# Nanobody mutants against an MmcQ/YjbR family protein

The target is an MmcQ/YjbR family DNA-binding protein from Rhizobiaceae.

Target sequence: MLLARLQRLAEDLPGVETGTSYGTPALKVAGKLFLRIKDAQTLVLMAPMDEKERLIEMAPGIYYETDHYKGWPALLVRAAAIDDAELRHRMAEAWRFKAPAKLRKLT

Starting nanobody, numbered sequentially along the chain: EVQLVESGGGLVQPGRSLTLSCAASGFDVSRYSMGWYRQAPGKQRELVAAIWGGFTEYADSVKGRFTISRDNAKNSIYLQMNSLRPEDTALYYCAANFLFVRRELYWGQGTQVTVSS

A model of the two together, with the target as the first chain:
Amino acid sequence: MLLARLQRLAEDLPGVETGTSYGTPALKVAGKLFLRIKDAQTLVLMAPMDEKERLIEMAPGIYYETDHYKGWPALLVRAAAIDDAELRHRMAEAWRFKAPAKLRKLT
Amino acid sequence: EVQLVESGGGLVQPGRSLTLSCAASGFDVSRYSMGWYRQAPGKQRELVAAIWGGFTEYADSVKGRFTISRDNAKNSIYLQMNSLRPEDTALYYCAANFLFVRRELYWGQGTQVTVSS
């Protein structure tokens, strides 16, 4: 189950809060969204624009964007295509992108 | 104080339906991941269905037969169980996830479902 997978992969990240964004499940840190469940097949992860562009170029079977996200630091991820090790790393990077320095010091 | 109260369990014949209810107090069910878990004798507790915002998920063993729902006005979640089988026999728990990364779930007392001829 996707929820259980995300819970397991986020277990080492300090200060993760649950919530909603655009009516769908969201993970936040210090009130800032870093991951959203768009649907059962699609995650939205926050990432810096240069990193987003590299990931889409290198692995378009996993990472993509739609016109809605063009120009935004948000990356769409095919949940079934990404393995747990890579998703754990991407979730940690999305968390770090949004986490305050105070929380980043704890890692 | 946080409280979860399950009800609606019972003894039913195979192929019948049952609706479980979970009334919550002390928090808003719409803000957290809520779920139904079950524990059969000698087995570990397993997630059956989850609801979070408008997103729902089901264990493969119940998909197409069970439906989780939420009524925000009653601060409650439900489990509609159709086409019940003997292997669905378990103690069913309502659960709330307040601390996502800690996997610390708050549990109700459980309601027994027994599916037998």

All the structures and binding effects described here come from a prediction model, with no laboratory measurement behind them.

## 1. Arg31Ser/Leu99Arg/Leu105Tyr

The binder's Arg31, in CDR1, grazes target Thr18, while Leu99 and Leu105 in CDR3 make no lasting contact. The triple change is computed to be strongly favorable and becomes the running best. Tyr105 now lies against target Gln7 and hydrogen-bonds to it, whereas Ser31 and Arg99 only brush the surface. The tyrosine is a plausible contributor, but the three effects cannot be separated.

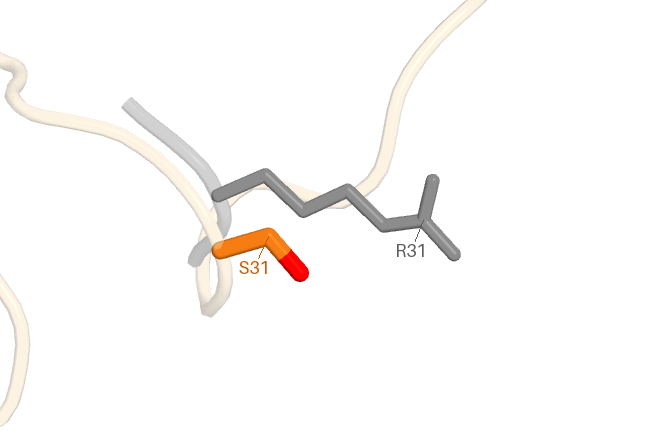
Arg31Ser, with the old side chain gray and the new one orange; target residues, blue in other close-ups, are too distant to be drawn. These views use one predicted model apiece and draw its polar contacts as dashes; only those that persist from model to model count as bonds in the text.

## 2. Glu57Met/Tyr58Phe

In CDR2, Glu57 rests on target Met1 and Leu2 and hydrogen-bonds to the backbone of Leu2 and Leu3; binder Tyr58 skims Met1. This pair is computed to be very unfavorable, and the nanobody can no longer be placed reliably. The carboxylate probably caps exposed amides at the start of the target helix, which methionine cannot do well.

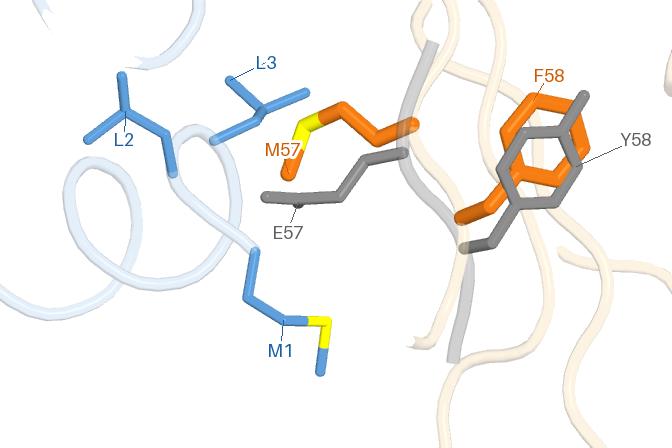
Glu57Met/Tyr58Phe with target Met1, Leu2 and Leu3.

## 3. Glu57Leu

Here the binder's Glu57, with its bonds to the target backbone, is replaced alone. The computed effect is strongly unfavorable. The nanobody docks differently, leaving Leu57 in glancing contact with target Arg8. Although the original neighbors are hydrophobic, this position seems to need a hydrogen-bond acceptor.

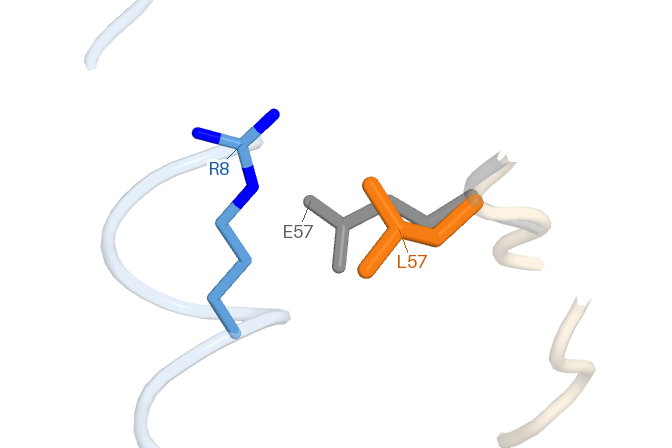
Glu57Leu near target Arg8, with the old binder superposed on the new pose.

## 4. Phe100Tyr

Phe100 of CDR3 nestles among target Leu6, Gln7, Ala10 and Leu27, its backbone bonded to Gln7. Adding a hydroxyl is computed to be highly unfavorable, and no dependable binding mode emerges. The largely apolar pocket between helix and strands probably lacks either room or a partner for that group.

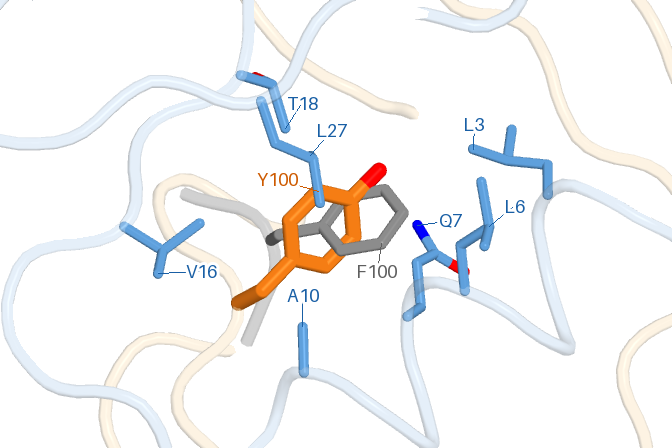
Phe100Tyr among target residues including Leu6, Gln7, Ala10 and Leu27.

## 5. Ser30Gly

Ser30 in CDR1 has no stable contact with the target. Glycine is computed to be about neutral and is not kept. It brushes target Thr20, while binder Val101 picks up target Ala10 and Val16 and binder Phe100 lets go of Ala10, apparently an even exchange.

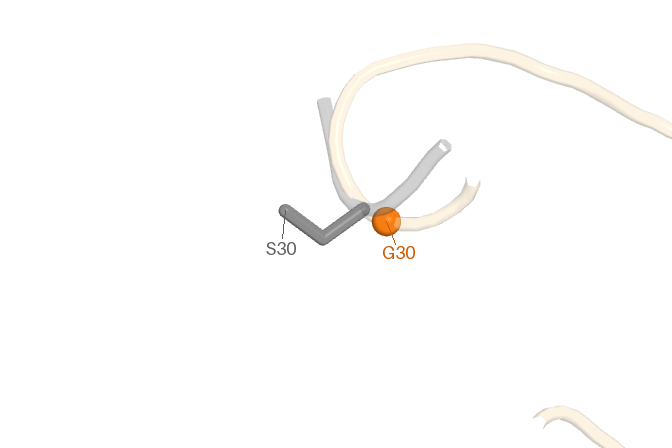
Ser30Gly, with no target residue near enough to draw.

## 6. Tyr32Asn

The binder's Tyr32 only grazes target Thr18. Asparagine is computed to be favorable here, making this mutant the running best. Asn32 hydrogen-bonds to Thr18, and binder Val101 settles against target Ala10, Glu11 and Val16 as Phe100 loses Ala10. A similar CDR3 shift brought no benefit in mutant 5, so the small amide's pairing with the threonine is the likelier explanation.

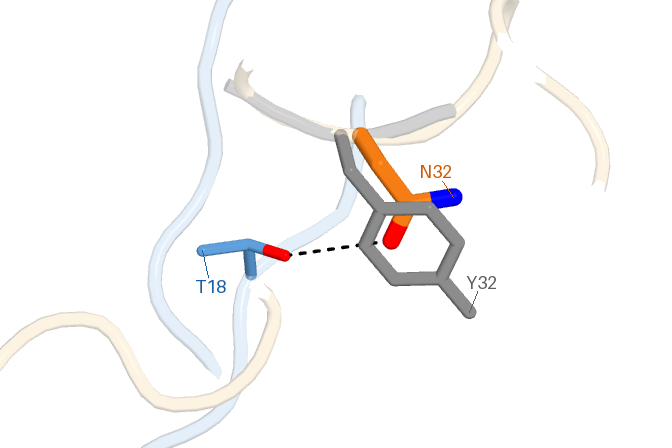
Tyr32Asn beside target Thr18.

## 7. Glu57Tyr

In the running best, Glu57 touches target Met1 and Leu3 and still bonds to the Leu2 and Leu3 backbone. Tyrosine is computed to be very unfavorable, leaving the complex poorly defined. Its hydroxyl can form hydrogen bonds, but on a rigid, uncharged ring it is presumably a poor substitute for the carboxylate.

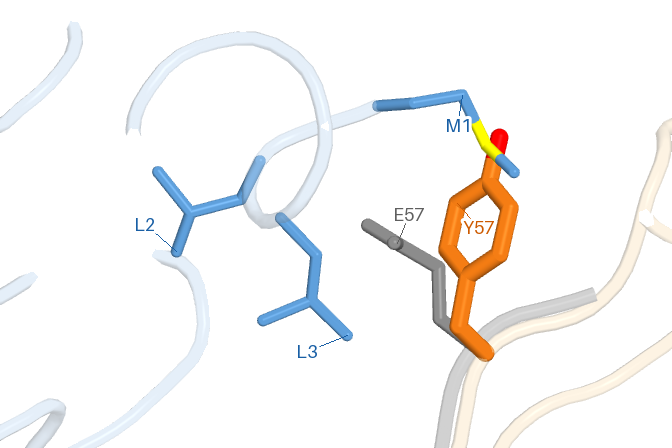
Glu57Tyr overlaid on the earlier pose, with target Met1, Leu2 and Leu3.

## 8. Glu57Trp

The same binder glutamate, at the start of the target helix, becomes tryptophan. The computed outcome is sharply unfavorable, with no trustworthy placement. Indole has no good acceptor, and its broad surface evidently cannot make up for the backbone bonds.

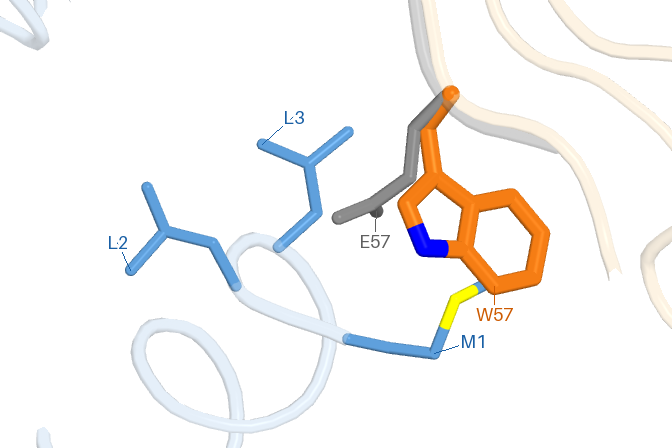
Glu57Trp overlaid on the earlier pose, with target Met1, Leu2 and Leu3.

## 9. Asp28Thr/Asn32Tyr/Val101Lys

On the binder, Asp28 has no steady target partner, Asn32 bonds to target Thr18, and Val101 leans on target Ala10, Glu11 and Val16. Together the changes are computed to be roughly neutral, so the running best stands. Tyr32 gives up the Thr18 bond, while Lys101 bonds to the target backbone at Ala10, Glu11 and Leu13. A loss and a gain may be cancelling.

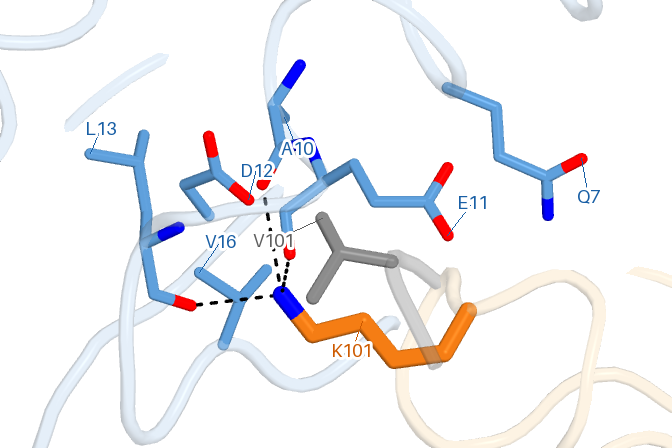
Val101Lys with target residues including Ala10, Glu11 and Leu13.

## 10. Ala50Lys/Ala59Val/Phe100Ser

Ala50 and Ala59 in CDR2 lightly touch target Leu3 and Met1, respectively, and binder Phe100 sits against target Leu6, Gln7, Thr18 and Leu27. This mutant is computed to be strongly unfavorable and has no reliable pose. Serine would leave the hydrophobic pocket mostly empty, though the other changes, especially a lysine near Leu3, could also hurt.

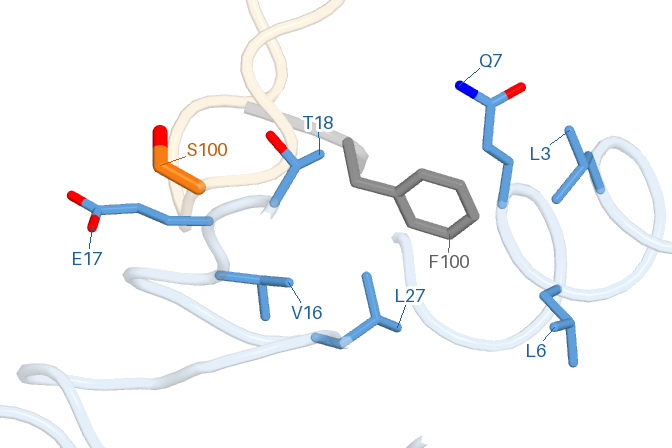
Phe100Ser overlaid on the earlier pose, with target residues including Leu6, Gln7, Thr18 and Leu27.

## 11. Glu57Asp

This change retains the charge of binder Glu57, the partner of the target's Leu2 and Leu3 backbone, and removes one methylene. It is computed to be highly unfavorable, and the docking becomes uncertain. Charge alone is therefore insufficient; the carboxylate probably needs glutamate's length to reach the helix.

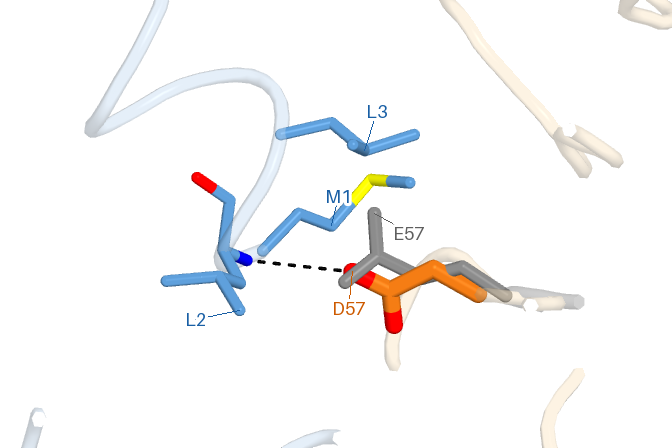
Glu57Asp with target Met1, Leu2 and Leu3.

## 12. Asn97Gln

Asn97 in CDR3 makes only light contact with target Gln7 and Thr18. Lengthening it is computed to be very unfavorable. Gln97 gains a hydrogen bond to Gln7, but the bonds from binder Asn32 to Thr18 and from the Phe100 backbone to Gln7 disappear. The longer amide seems to disrupt a polar network worth more than its own new bond.

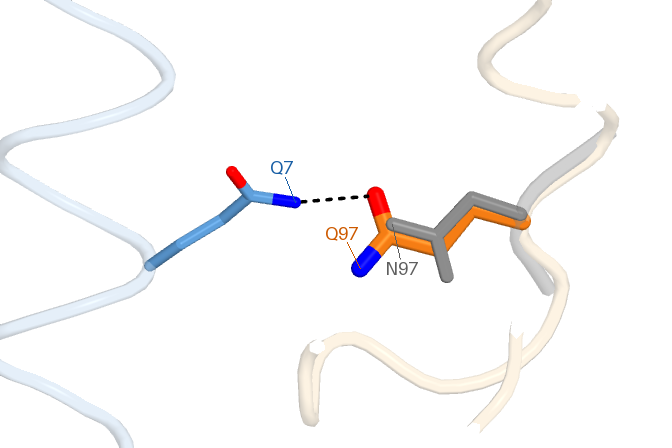
Asn97Gln beside target Gln7.

## 13. Glu57Asp/Phe100Leu/Glu104Asn

The binder's Glu57 holds the start of the target helix, Phe100 occupies the pocket, and Glu104 has no persistent contact. The combination is computed to be strongly unfavorable, with no well-defined complex. Glu57Asp alone was similarly damaging, so little can be concluded about the other two changes.

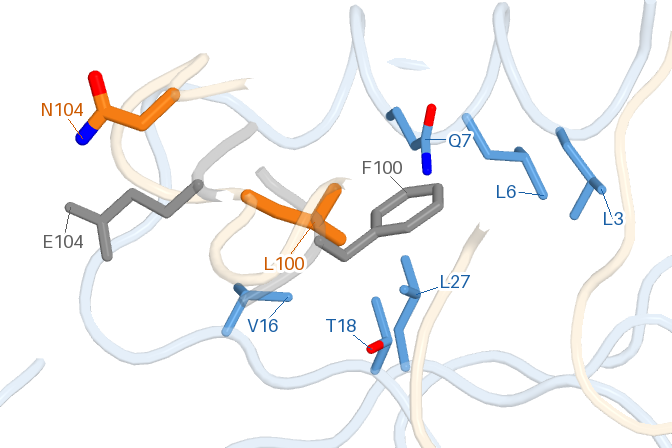
Phe100Leu/Glu104Asn with target residues including Leu6, Gln7, Thr18 and Leu27.

## 14. Asp28Thr/Asn32Tyr

Of these CDR1 residues, only Asn32 engages the target, through its bond to Thr18. The computed result is unfavorable. Thr28 finds no partner and Tyr32 merely skims Thr18, so the missing bond is the probable cost. Mutant 9 differs only by Val101Lys and broke even, which implies that the lysine helps.

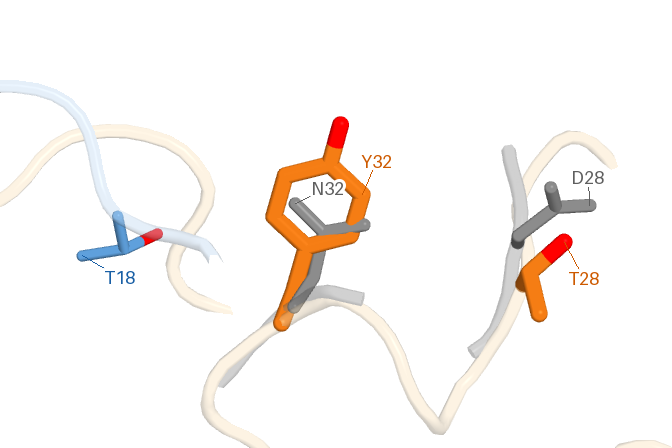
Asp28Thr/Asn32Tyr with target Thr18.

## 15. Gly53Arg/Phe98Pro/Phe100Tyr

Binder Gly53 brushes target Thr20 and Gly23, Phe98 pairs its backbone with that of target Thr18, and Phe100 fills the pocket. Changing all three is computed to be very unfavorable, and no convincing pose results. Phe100Tyr was already harmful alone. Proline also removes a backbone NH that may serve the strand pairing, and arginine may crowd the glycine's site.

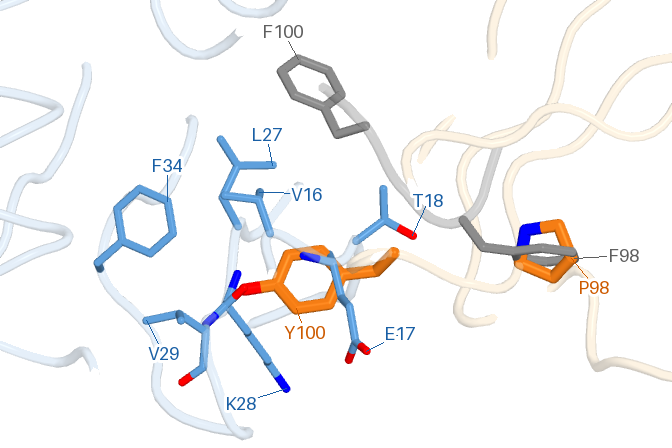
Phe98Pro/Phe100Tyr overlaid on the earlier pose, with target residues including Val16, Glu17, Thr18 and Leu27.

## 16. Ser33Ile/Val101Lys

Ser33 in CDR1 scarcely reaches target Thr18, and binder Val101 rests on target Ala10, Glu11 and Val16. The pair is computed to be favorable and is carried forward as the running best. Ile33 packs against Thr18, and Lys101 bonds to the backbone of target Glu11 and Leu13, probably at carbonyls exposed where the helix ends. Binder Trp52 gains target Ala26 and Ile37, while Phe100 regains Ala10 but loses its Gln7 bond. Mutants 9 and 14 support a role for the lysine; the isoleucine's share is unknown.

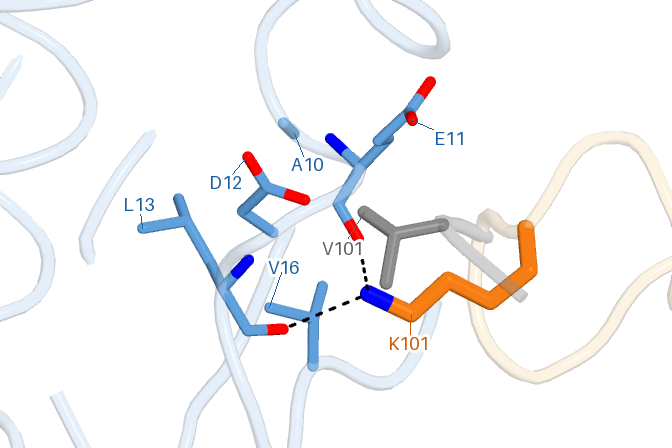
Val101Lys with target Ala10, Glu11, Asp12, Leu13 and Val16.

## 17. Phe55Tyr

Phe55 in CDR2 covers target Leu2, Pro25, Ile37 and Ala40. Tyrosine is computed to make little difference and is not adopted. Its ring keeps most of the patch, trading Leu2 for Leu3. This site seems open enough to accommodate a hydroxyl, unlike the pocket around binder Phe100.

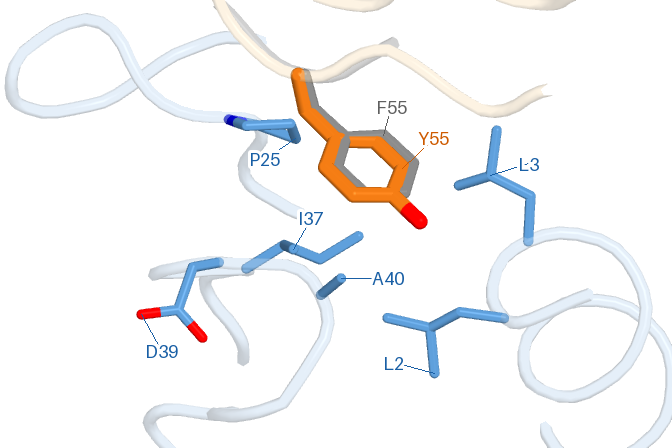
Phe55Tyr with target Leu2, Leu3, Pro25, Ile37, Asp39 and Ala40.

## 18. Ala50Leu/Arg102His

Binder Ala50 grazes target Leu3, while Arg102 lies along target Gln7 and Arg8 and forms a salt bridge with Glu11. Replacing both is computed to be strongly unfavorable. Leu50 does pack against Leu3, but His102 hardly reaches Gln7, binder Leu47 leaves target Met1, and the Asn97 backbone loses its bond to target Thr18. The missing salt bridge, crowding by the leucine, or both could be responsible.

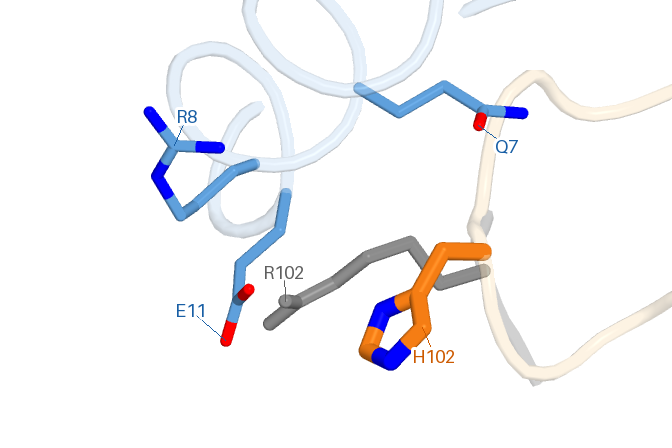
Arg102His with target Gln7, Arg8 and Glu11.

## What this target wants from a binder

The best design overall is mutant 16, carrying Arg31Ser/Tyr32Asn/Ser33Ile/Leu99Arg/Val101Lys/Leu105Tyr. It is computed to be far more favorable than the start, with a confidently predicted interface.

Final sequence: EVQLVESGGGLVQPGRSLTLSCAASGFDVSSNIMGWYRQAPGKQRELVAAIWGGFTEYADSVKGRFTISRDNAKNSIYLQMNSLRPEDTALYYCAANFRFKRREYYWGQGTQVTVSS

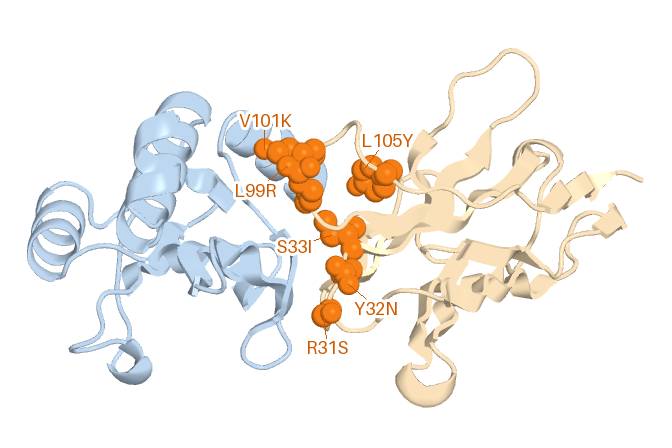
The final complex, with the target pale blue, the binder pale orange and the side chains that differ from the start as orange spheres.

The predictions favor an aromatic core on the binder: Trp52 across target Leu3, Pro25 and Leu27, Phe100 in the pocket by Leu6 and Ala10, and phenylalanine or tyrosine at position 55. They also favor engaging the backbone at both ends of the target helix, with glutamate at binder position 57 and lysine at 101.

Around target Thr18, the preferred binder residues are asparagines at 32 and 97, accompanied by Ile33 packing and backbone pairing from Phe98. Binder Arg102 and Tyr105 meet target Glu11 and Gln7, respectively, although neither was changed alone.

The models argue against shortening Glu57 or making it hydrophobic or aromatic, adding a hydroxyl to Phe100, and lengthening Asn97. With less certainty, they discourage bulk at binder position 50 and the loss of Arg102.